The target is the toxin RelE1 from Devosia.

Target sequence: MPHLAYTDQALRDLQRLRAFLLVKNLRAAARAGETILSYLDALETAPEIGRPLDAKRRELVIPFSNGGYVALYEYLPLENLIVVQSIRHQNEISGG

Starting nanobody, numbered sequentially along the chain: EVQLVESGGGLVQAGGSLRLSCVASGITISGRTLAWYRQPPGNERDWVATIRPTSTHYADSVKGRFTVSRDNAKNTLYLQMNSLEPEDTATYYCWDFNEQIWGQGTLVTVSS

The two are predicted to dock like this:
């Protein structure tokens, strides 16, 4: 099975998304983080479940509460690797 | 207060070995996913290794030379670094995926 790795940007995105929710509710911030990580961990068993965005990248929709998140990732089968590139709330403009 | 504190960095000659420690407080590391990252001078942080409850994973550049482990009794994550090369020079950070925090980092300098 491929293993999951996060870029520095993806980790910064996790911190930003947590910080946004911490203003309102510590438990919601914790639950959102757990949900995001749980959905991304599933990529190790189903690396192609995200919808194709372009030739190399895929998007995984992560439902949460009355909204959700979108993770941008790349599956590299020759390297046995999944690289999470970025994560955003679905109302945010995709980072490029 | 949740904290991660890295230590064990220093100056070492190429081919040498070093063991880094990441001591956690305010959380229990047992059963958690944690990672080591490194930031070479003037560069972004690069992934080094991940430890999950049942598995470990390594970047290709460190496979066979580095080993990540944990000691639940001491609440400490370790990175054993062998056969060090100058390109391993970096500030090394530990990361906890659950709390989404870094430590302060520990500098490793590998001289030829």
């Amino acid at each position: 099975m491929p293993h999951l790795a996060y870029t520095d940007q993806a980790l910064r995105d996790l911190q930003r998304l947590r910080a946004f929710l911490l203003v309102k509710n510590l438990r919601a911030a914790a639950r959102a983080g757990e949900t995001i990580l749980s959905y991304l961990d599933a990529l190790e068993t189903a690396p192609e479940i995200g919808r194709p965005l372009d030739a190399k990248r895929r998007e995984l929709v992560i439902p949460f509460s009355n909204g959700g998140y979108v993770a941008l990732y790349e599956y590299l089968p020759l390297e046995n690797l999944i690289v999470v590139q970025s994560i955003r709330h679905q109302n945010e403009i995709s980072g490029g | 207060e949740v904290q991660l504190v890295e230590s064990g960095g220093g100056l070492v000659q190429a081919g040498g070995s070093l063991r880094l420690s990441c001591v956690a407080s305010g959380i229990t590391i047992s059963g958690r996913t944690l990672a080591w990252y490194r930031q070479p001078p003037g560069n972004e942080r690069d992934w080094v290794a991940t430890i999950r409850p049942t598995s470990t994973h390594y970047a290709d550049s460190v496979k066979g030379r580095f080993t990540v482990s944990r000691d639940n009794a001491k609440n400490t994550l370790y990175l054993q670094m062998n056969s060090l090369e100058p390109e391993d020079t970096a500030t090394y950070y530990c990361w906890d995926f659950n709390e989404q925090i870094w430590g302060q980092g520990t500098l490793v300098t590998v001289s030829s």

All structures and binding effects described here are computed predictions, not laboratory measurements.

Is a variant with arginine in place of the binder's Phe97, in the CDR3 loop, predicted to be the better binder? Yes, it is predicted to beat the starting design. Phenylalanine rests against the target's Tyr6 and Leu37. Arginine gives up Tyr6, keeps Leu37 and forms a salt bridge with the target's Asp41, which loses its bridge to binder Arg52. A long side chain with a positive tip plausibly suits this meeting of greasy and acidic surface, although contacts also shift elsewhere. This variant becomes the running best.

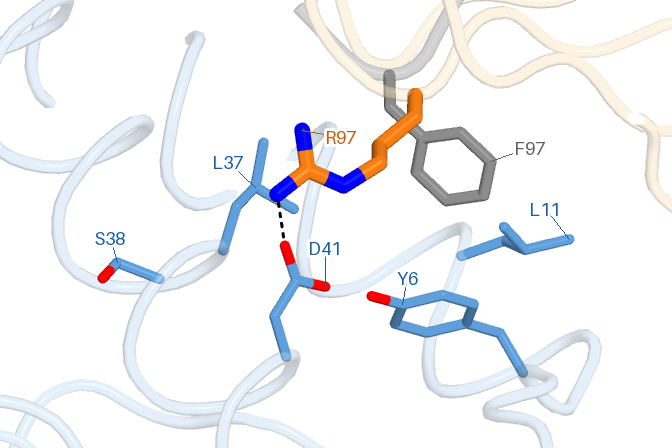
Arginine (orange) in place of Phe97 (gray), with target residues including Tyr6, Leu37 and Asp41 in blue. Throughout, dashed lines are the polar contacts of just the one model drawn; the description keeps to bonds found in a majority of the models.

Is it true that lysine in place of the binder's His57, in CDR2, would leave binding unaffected? No, predicted binding drops. Both side chains lie against the target's His3, but a flexible, charged chain may fit there less well than a compact ring. Among other shifts, the salt bridge from binder Glu99 to target Arg18 disappears. His57 stays.

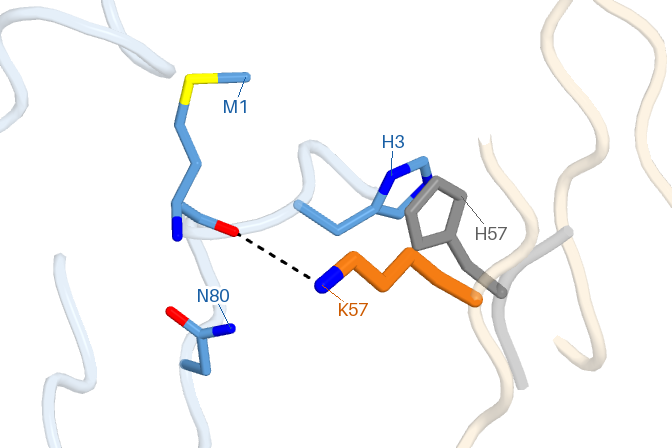
Lysine in place of His57, with the target's Met1, His3 and Asn80.

How should we categorise aspartate in place of the binder's Arg52, in CDR2: affinity-enhancing, affinity-reducing or affinity-neutral? Affinity-neutral, by prediction. Arginine forms a salt bridge with the target's Glu44, whereas aspartate only grazes the target's His3. Reversing the charge costs nothing evident, which suggests that arginine gains little overall from that bridge. The mutation is not carried forward.

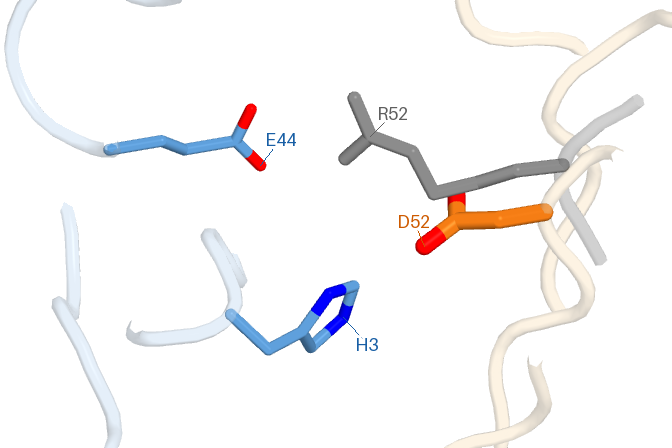
Aspartate in place of Arg52, with the target's His3 and Glu44.

Would a variant with glutamine in place of the binder's His57 outcompete the running best for the target? No, it is predicted to lose. Glutamine keeps the contact with the target's His3 and even adds a hydrogen bond to it, so the contacts do not explain the loss. Histidine is kept.

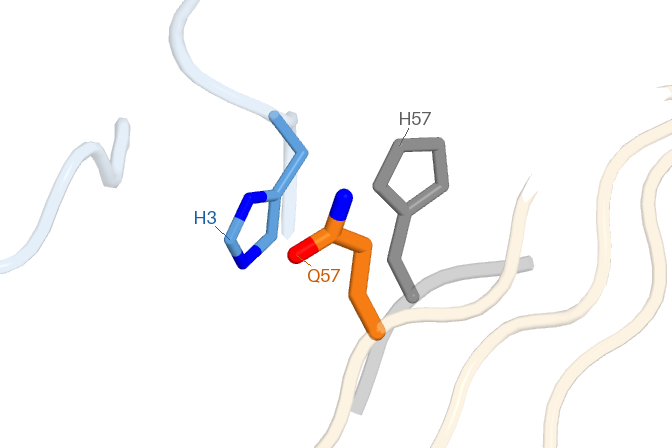
Glutamine in place of His57, with the target's His3.

What's the likely effect of alanine in place of the binder's Thr50, in CDR2? A predicted loss in binding. Threonine both touches the target's His3 and hydrogen-bonds to it; alanine, having no hydroxyl, can only touch. The missing bond is a reasonable explanation, though other contacts rearrange too, and binder Glu99 loses its bridge to target Arg18. Thr50 remains.

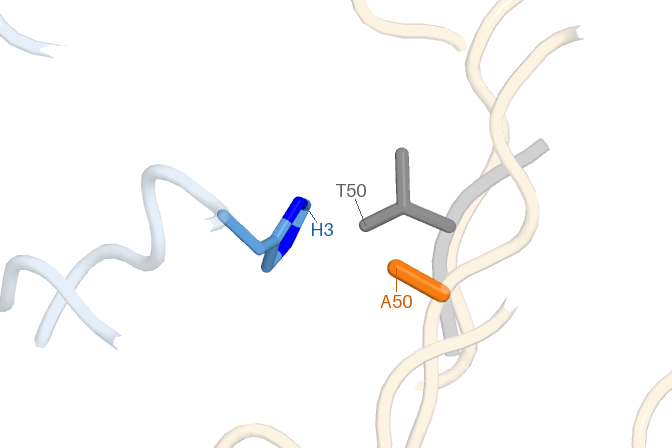
Alanine in place of Thr50, with the target's His3.

Is a variant with phenylalanine in place of the binder's Trp95, in CDR3, predicted to be the better binder? No, it is predicted to be worse than the running best. Tryptophan's double ring spans the target's Tyr6 and Leu11, while phenylalanine reaches only Leu11. The smaller ring probably covers too little of this patch, and the bridge to target Arg18 is lost as well. Tryptophan stays.

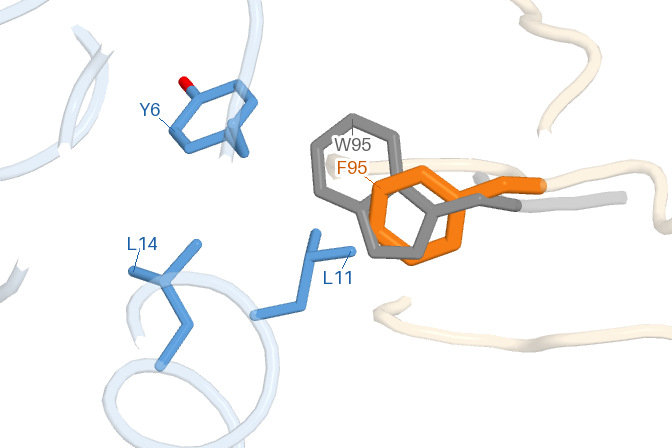
Phenylalanine in place of Trp95, with the target's Tyr6, Leu11 and Leu14.

Would leucine in place of the binder's His57 leave binding unaffected? No, binding is expected to fall. Leucine sits against the target's His3 as histidine does. Binder Arg52 gains a hydrogen bond to that same residue, while binder Glu99 loses its bridge to target Arg18. Making position 57 greasier appears not to help, and the variant is set aside.

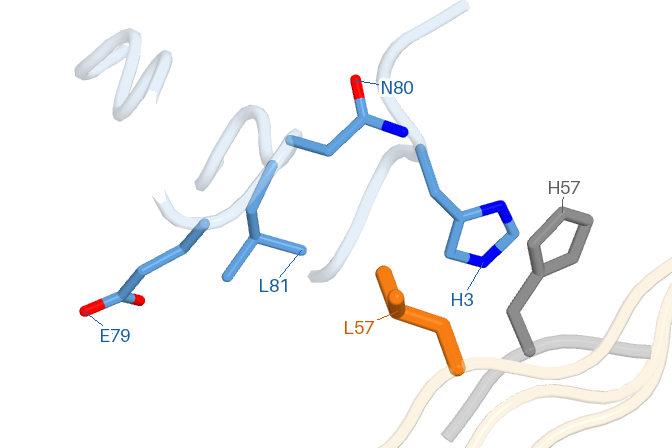
Leucine in place of His57, with the target's His3, Glu79, Asn80 and Leu81.

Does glutamate in place of the binder's Trp95 enhance affinity, reduce it or leave it alone? It reduces predicted affinity sharply. Tryptophan lies against the target's Tyr6 and Leu11, but with glutamate the complex cannot be modelled reliably, so there are no new contacts to read. Burying a charge against that largely nonpolar patch would presumably be costly. The running best is unchanged.

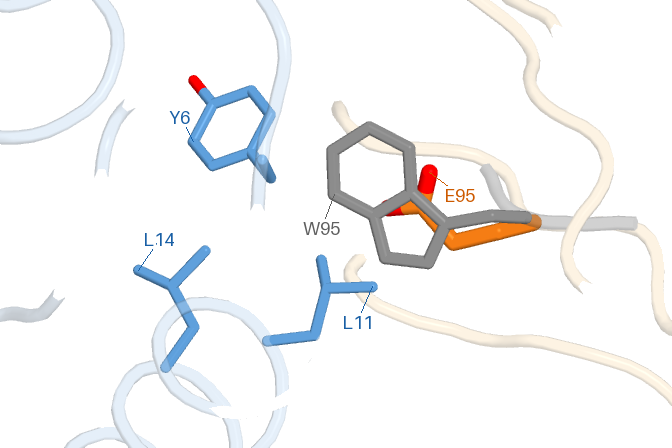
Glutamate in place of Trp95, with the target's Tyr6, Leu11 and Leu14.

Would a variant with threonine in place of the binder's His57 win a competition with the running best? No, the prediction is that it would lose. Threonine, like histidine, touches the target's His3. Its branched shape may fit less comfortably, but the contacts offer no clear reason. His57 is retained.

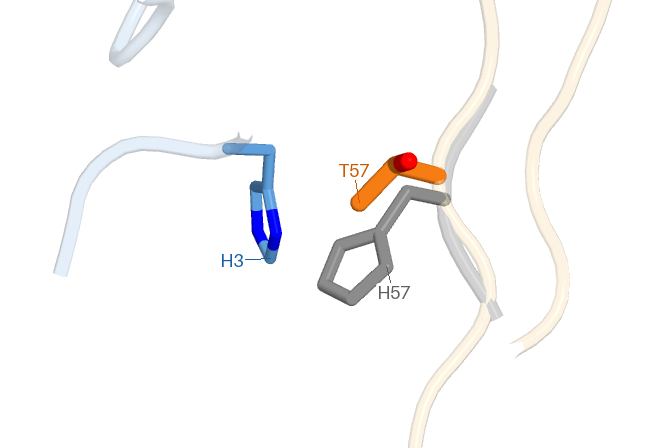
Threonine in place of His57, with the target's His3.

What should we expect from isoleucine in place of the binder's Trp95? A large loss in predicted binding. No dependable bound arrangement emerges to compare with tryptophan's hold on the target's Tyr6 and Leu11. Isoleucine is hydrophobic, so greasiness alone seems insufficient; taken with phenylalanine and glutamate, it points to a need for a broad aromatic face. Trp95 stays.

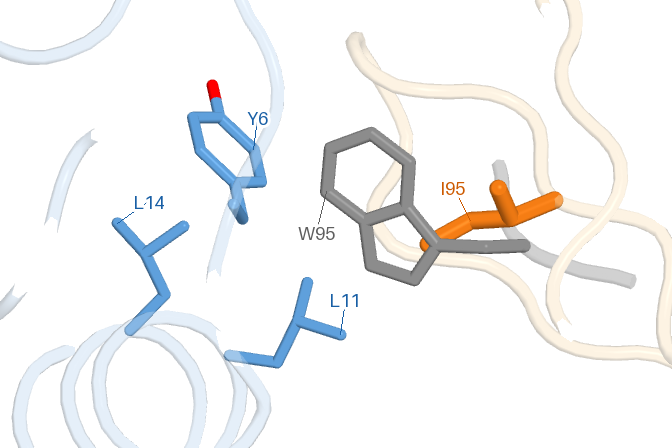
Isoleucine in place of Trp95, with the target's Tyr6, Leu11 and Leu14.

Is a variant with lysine in place of the binder's Arg52 predicted to be the better binder? Yes, it is predicted to improve on the running best. Lysine keeps the salt bridge with the target's Glu44, and the binder's framework residue Arg45 gains a contact with target Leu11. Since aspartate is tolerated here, charge alone is an unlikely explanation; the slimmer lysine may simply fit more easily. Lys52 joins Arg97 in the running best.

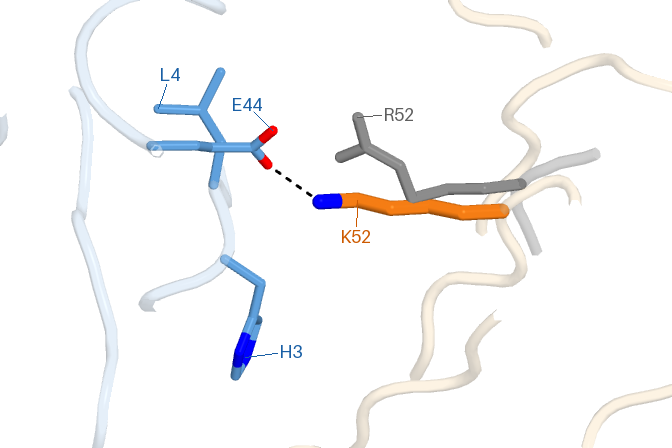
Lysine in place of Arg52, with the target's His3, Leu4 and Glu44.

Is it true that isoleucine in place of the binder's Gln100, in CDR3, would make no difference? No, predicted binding rises. Glutamine contacts the target's Leu14 and Leu37, and isoleucine keeps both while adding Gln15 and Arg18. Binder Trp102 also picks up target Gln15, though binder Arg45 lets go of Leu11. A nonpolar side chain probably suits the two leucines and the carbon stems of their neighbours better than an amide does. Ile100 is carried forward.

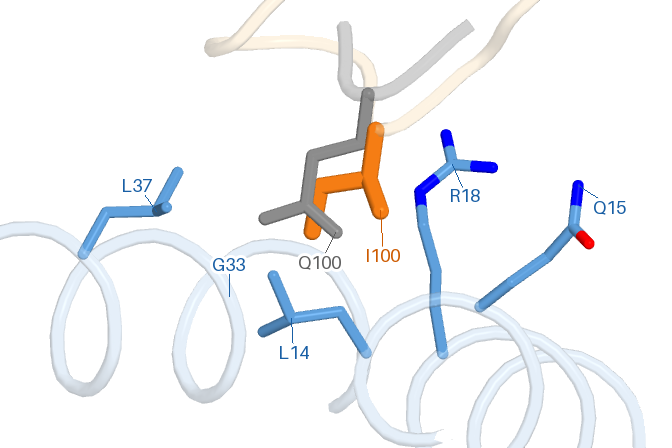
Isoleucine in place of Gln100, with the target's Leu14, Gln15, Arg18 and Leu37.

Is serine in place of the binder's His57 affinity-enhancing, affinity-reducing or affinity-neutral? It is computed to be about neutral. Serine touches the target's His3, as does every residue tried here, so that contact cannot explain why it is tolerated. Its small size may help, but the binder has also changed at two other positions since the earlier variants at this site. The running best keeps histidine.

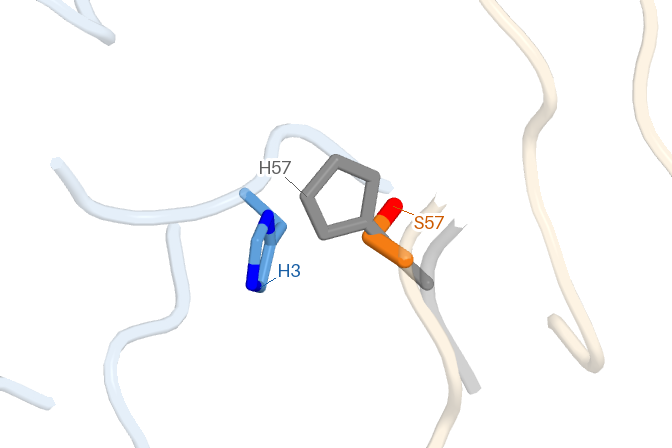
Serine in place of His57, with the target's His3.

Would a variant with tyrosine in place of the binder's Arg97 outcompete the running best? No, it is predicted to lose by a wide margin. Tyrosine presses against the target's Tyr6, Leu37 and Asp41, with hydrogen bonds to Tyr6, Asp41 and the backbone of Leu37. That looks generous, but arginine's salt bridge to Asp41 is gone. Charge may matter more here than added contacts, though they leave the size of the loss unexplained. Arg97 stays.

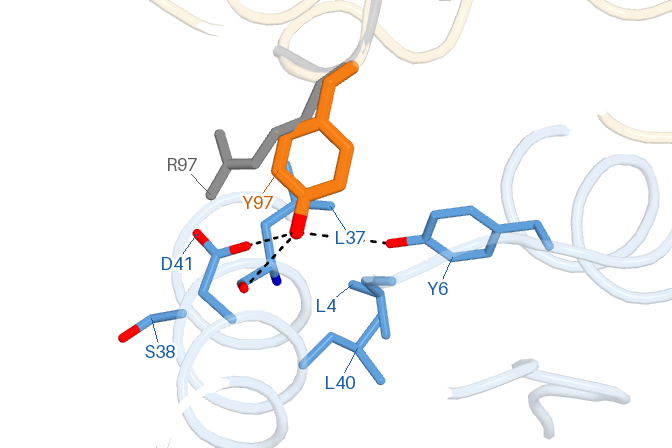
Tyrosine in place of Arg97, with target residues including Tyr6, Leu37 and Asp41.

What's the likely effect of serine in place of the binder's Arg97? A loss in modelled binding. Serine only brushes the target's Leu37, where arginine lies snugly, and it cannot form the salt bridge with Asp41. This supports the inference that the position benefits from reach combined with positive charge. Arginine is kept.

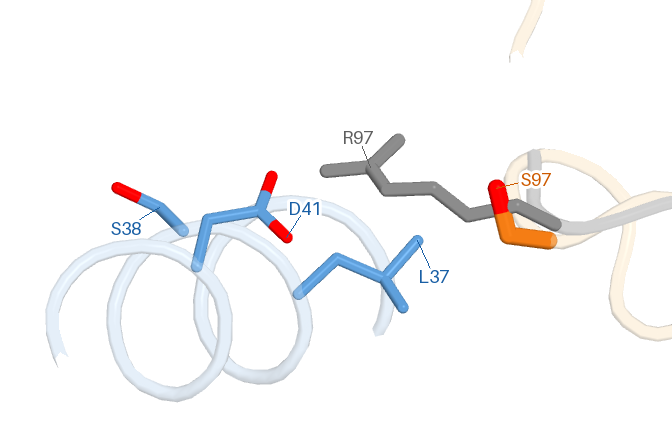
Serine in place of Arg97, with the target's Leu37, Ser38 and Asp41.

Is a variant with glutamine in place of the binder's Thr50 predicted to be the better binder? No, it is predicted to be worse. Threonine's hydrogen bond and close fit with the target's His3 give way to glancing contact with His3 and Leu4. Alanine loses that bond too, so a hydroxyl held at the right distance seems to matter more than polarity alone. Thr50 stays.

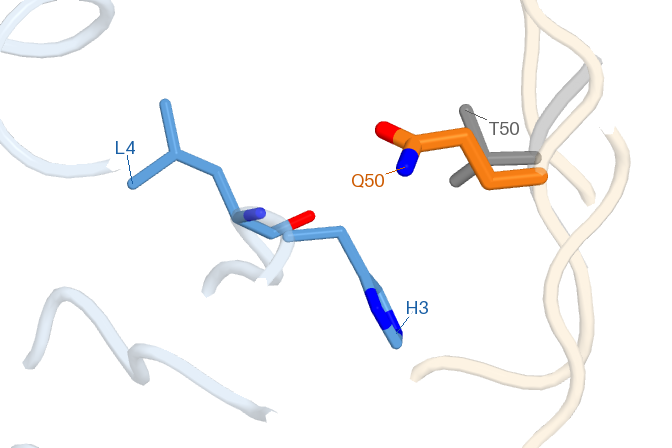
Glutamine in place of Thr50, with the target's His3 and Leu4.

The best design overall carries lysine in place of Arg52, arginine in place of Phe97 and isoleucine in place of Gln100. It is predicted to bind far better than the starting nanobody, with a confidently modelled interface.

Final sequence: EVQLVESGGGLVQAGGSLRLSCVASGITISGRTLAWYRQPPGNERDWVATIKPTSTHYADSVKGRFTVSRDNAKNTLYLQMNSLEPEDTATYYCWDRNEIIWGQGTLVTVSS

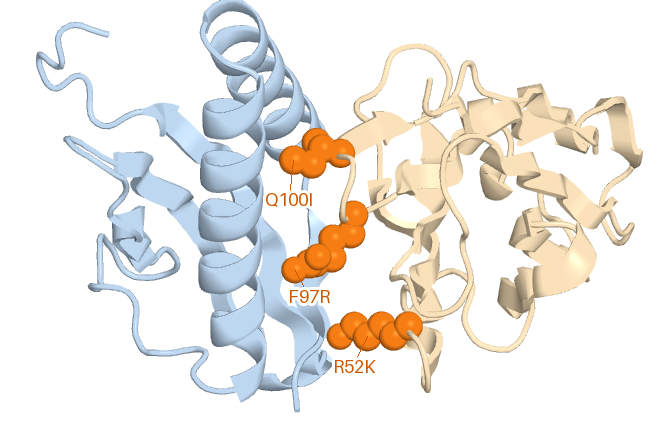
The final complex, with the target pale blue, the binder pale orange, and the mutated Lys52, Arg97 and Ile100 as orange spheres.

What, then, does this target want from a binder? The predictions favor broad aromatic cover over its Tyr6 and Leu11, supplied by binder Trp95 alongside the framework residues Tyr37 and Trp102, neither of which is varied here. They favor a hydrophobic side chain at binder position 100, facing the target's Leu14 and Leu37, and arginine at 97, lying along Leu37 to reach Asp41. In CDR2 they favor threonine at 50, hydrogen-bonded to the target's His3, and histidine or serine at 57. Lysine does best at 52, opposite the target's Glu44, although a salt bridge there appears dispensable.

The predictions argue against smaller or charged replacements for Trp95, neutral residues at 97, losing the hydroxyl at 50, and lysine, glutamine, leucine or threonine at 57. The bridge from binder Glu99 to target Arg18 may also be worth preserving, since it vanishes in several variants with weaker predicted binding. Extra hydrogen bonds alone are a poor guide: glutamine at 57 and tyrosine at 97 both add them, and both are predicted to bind worse.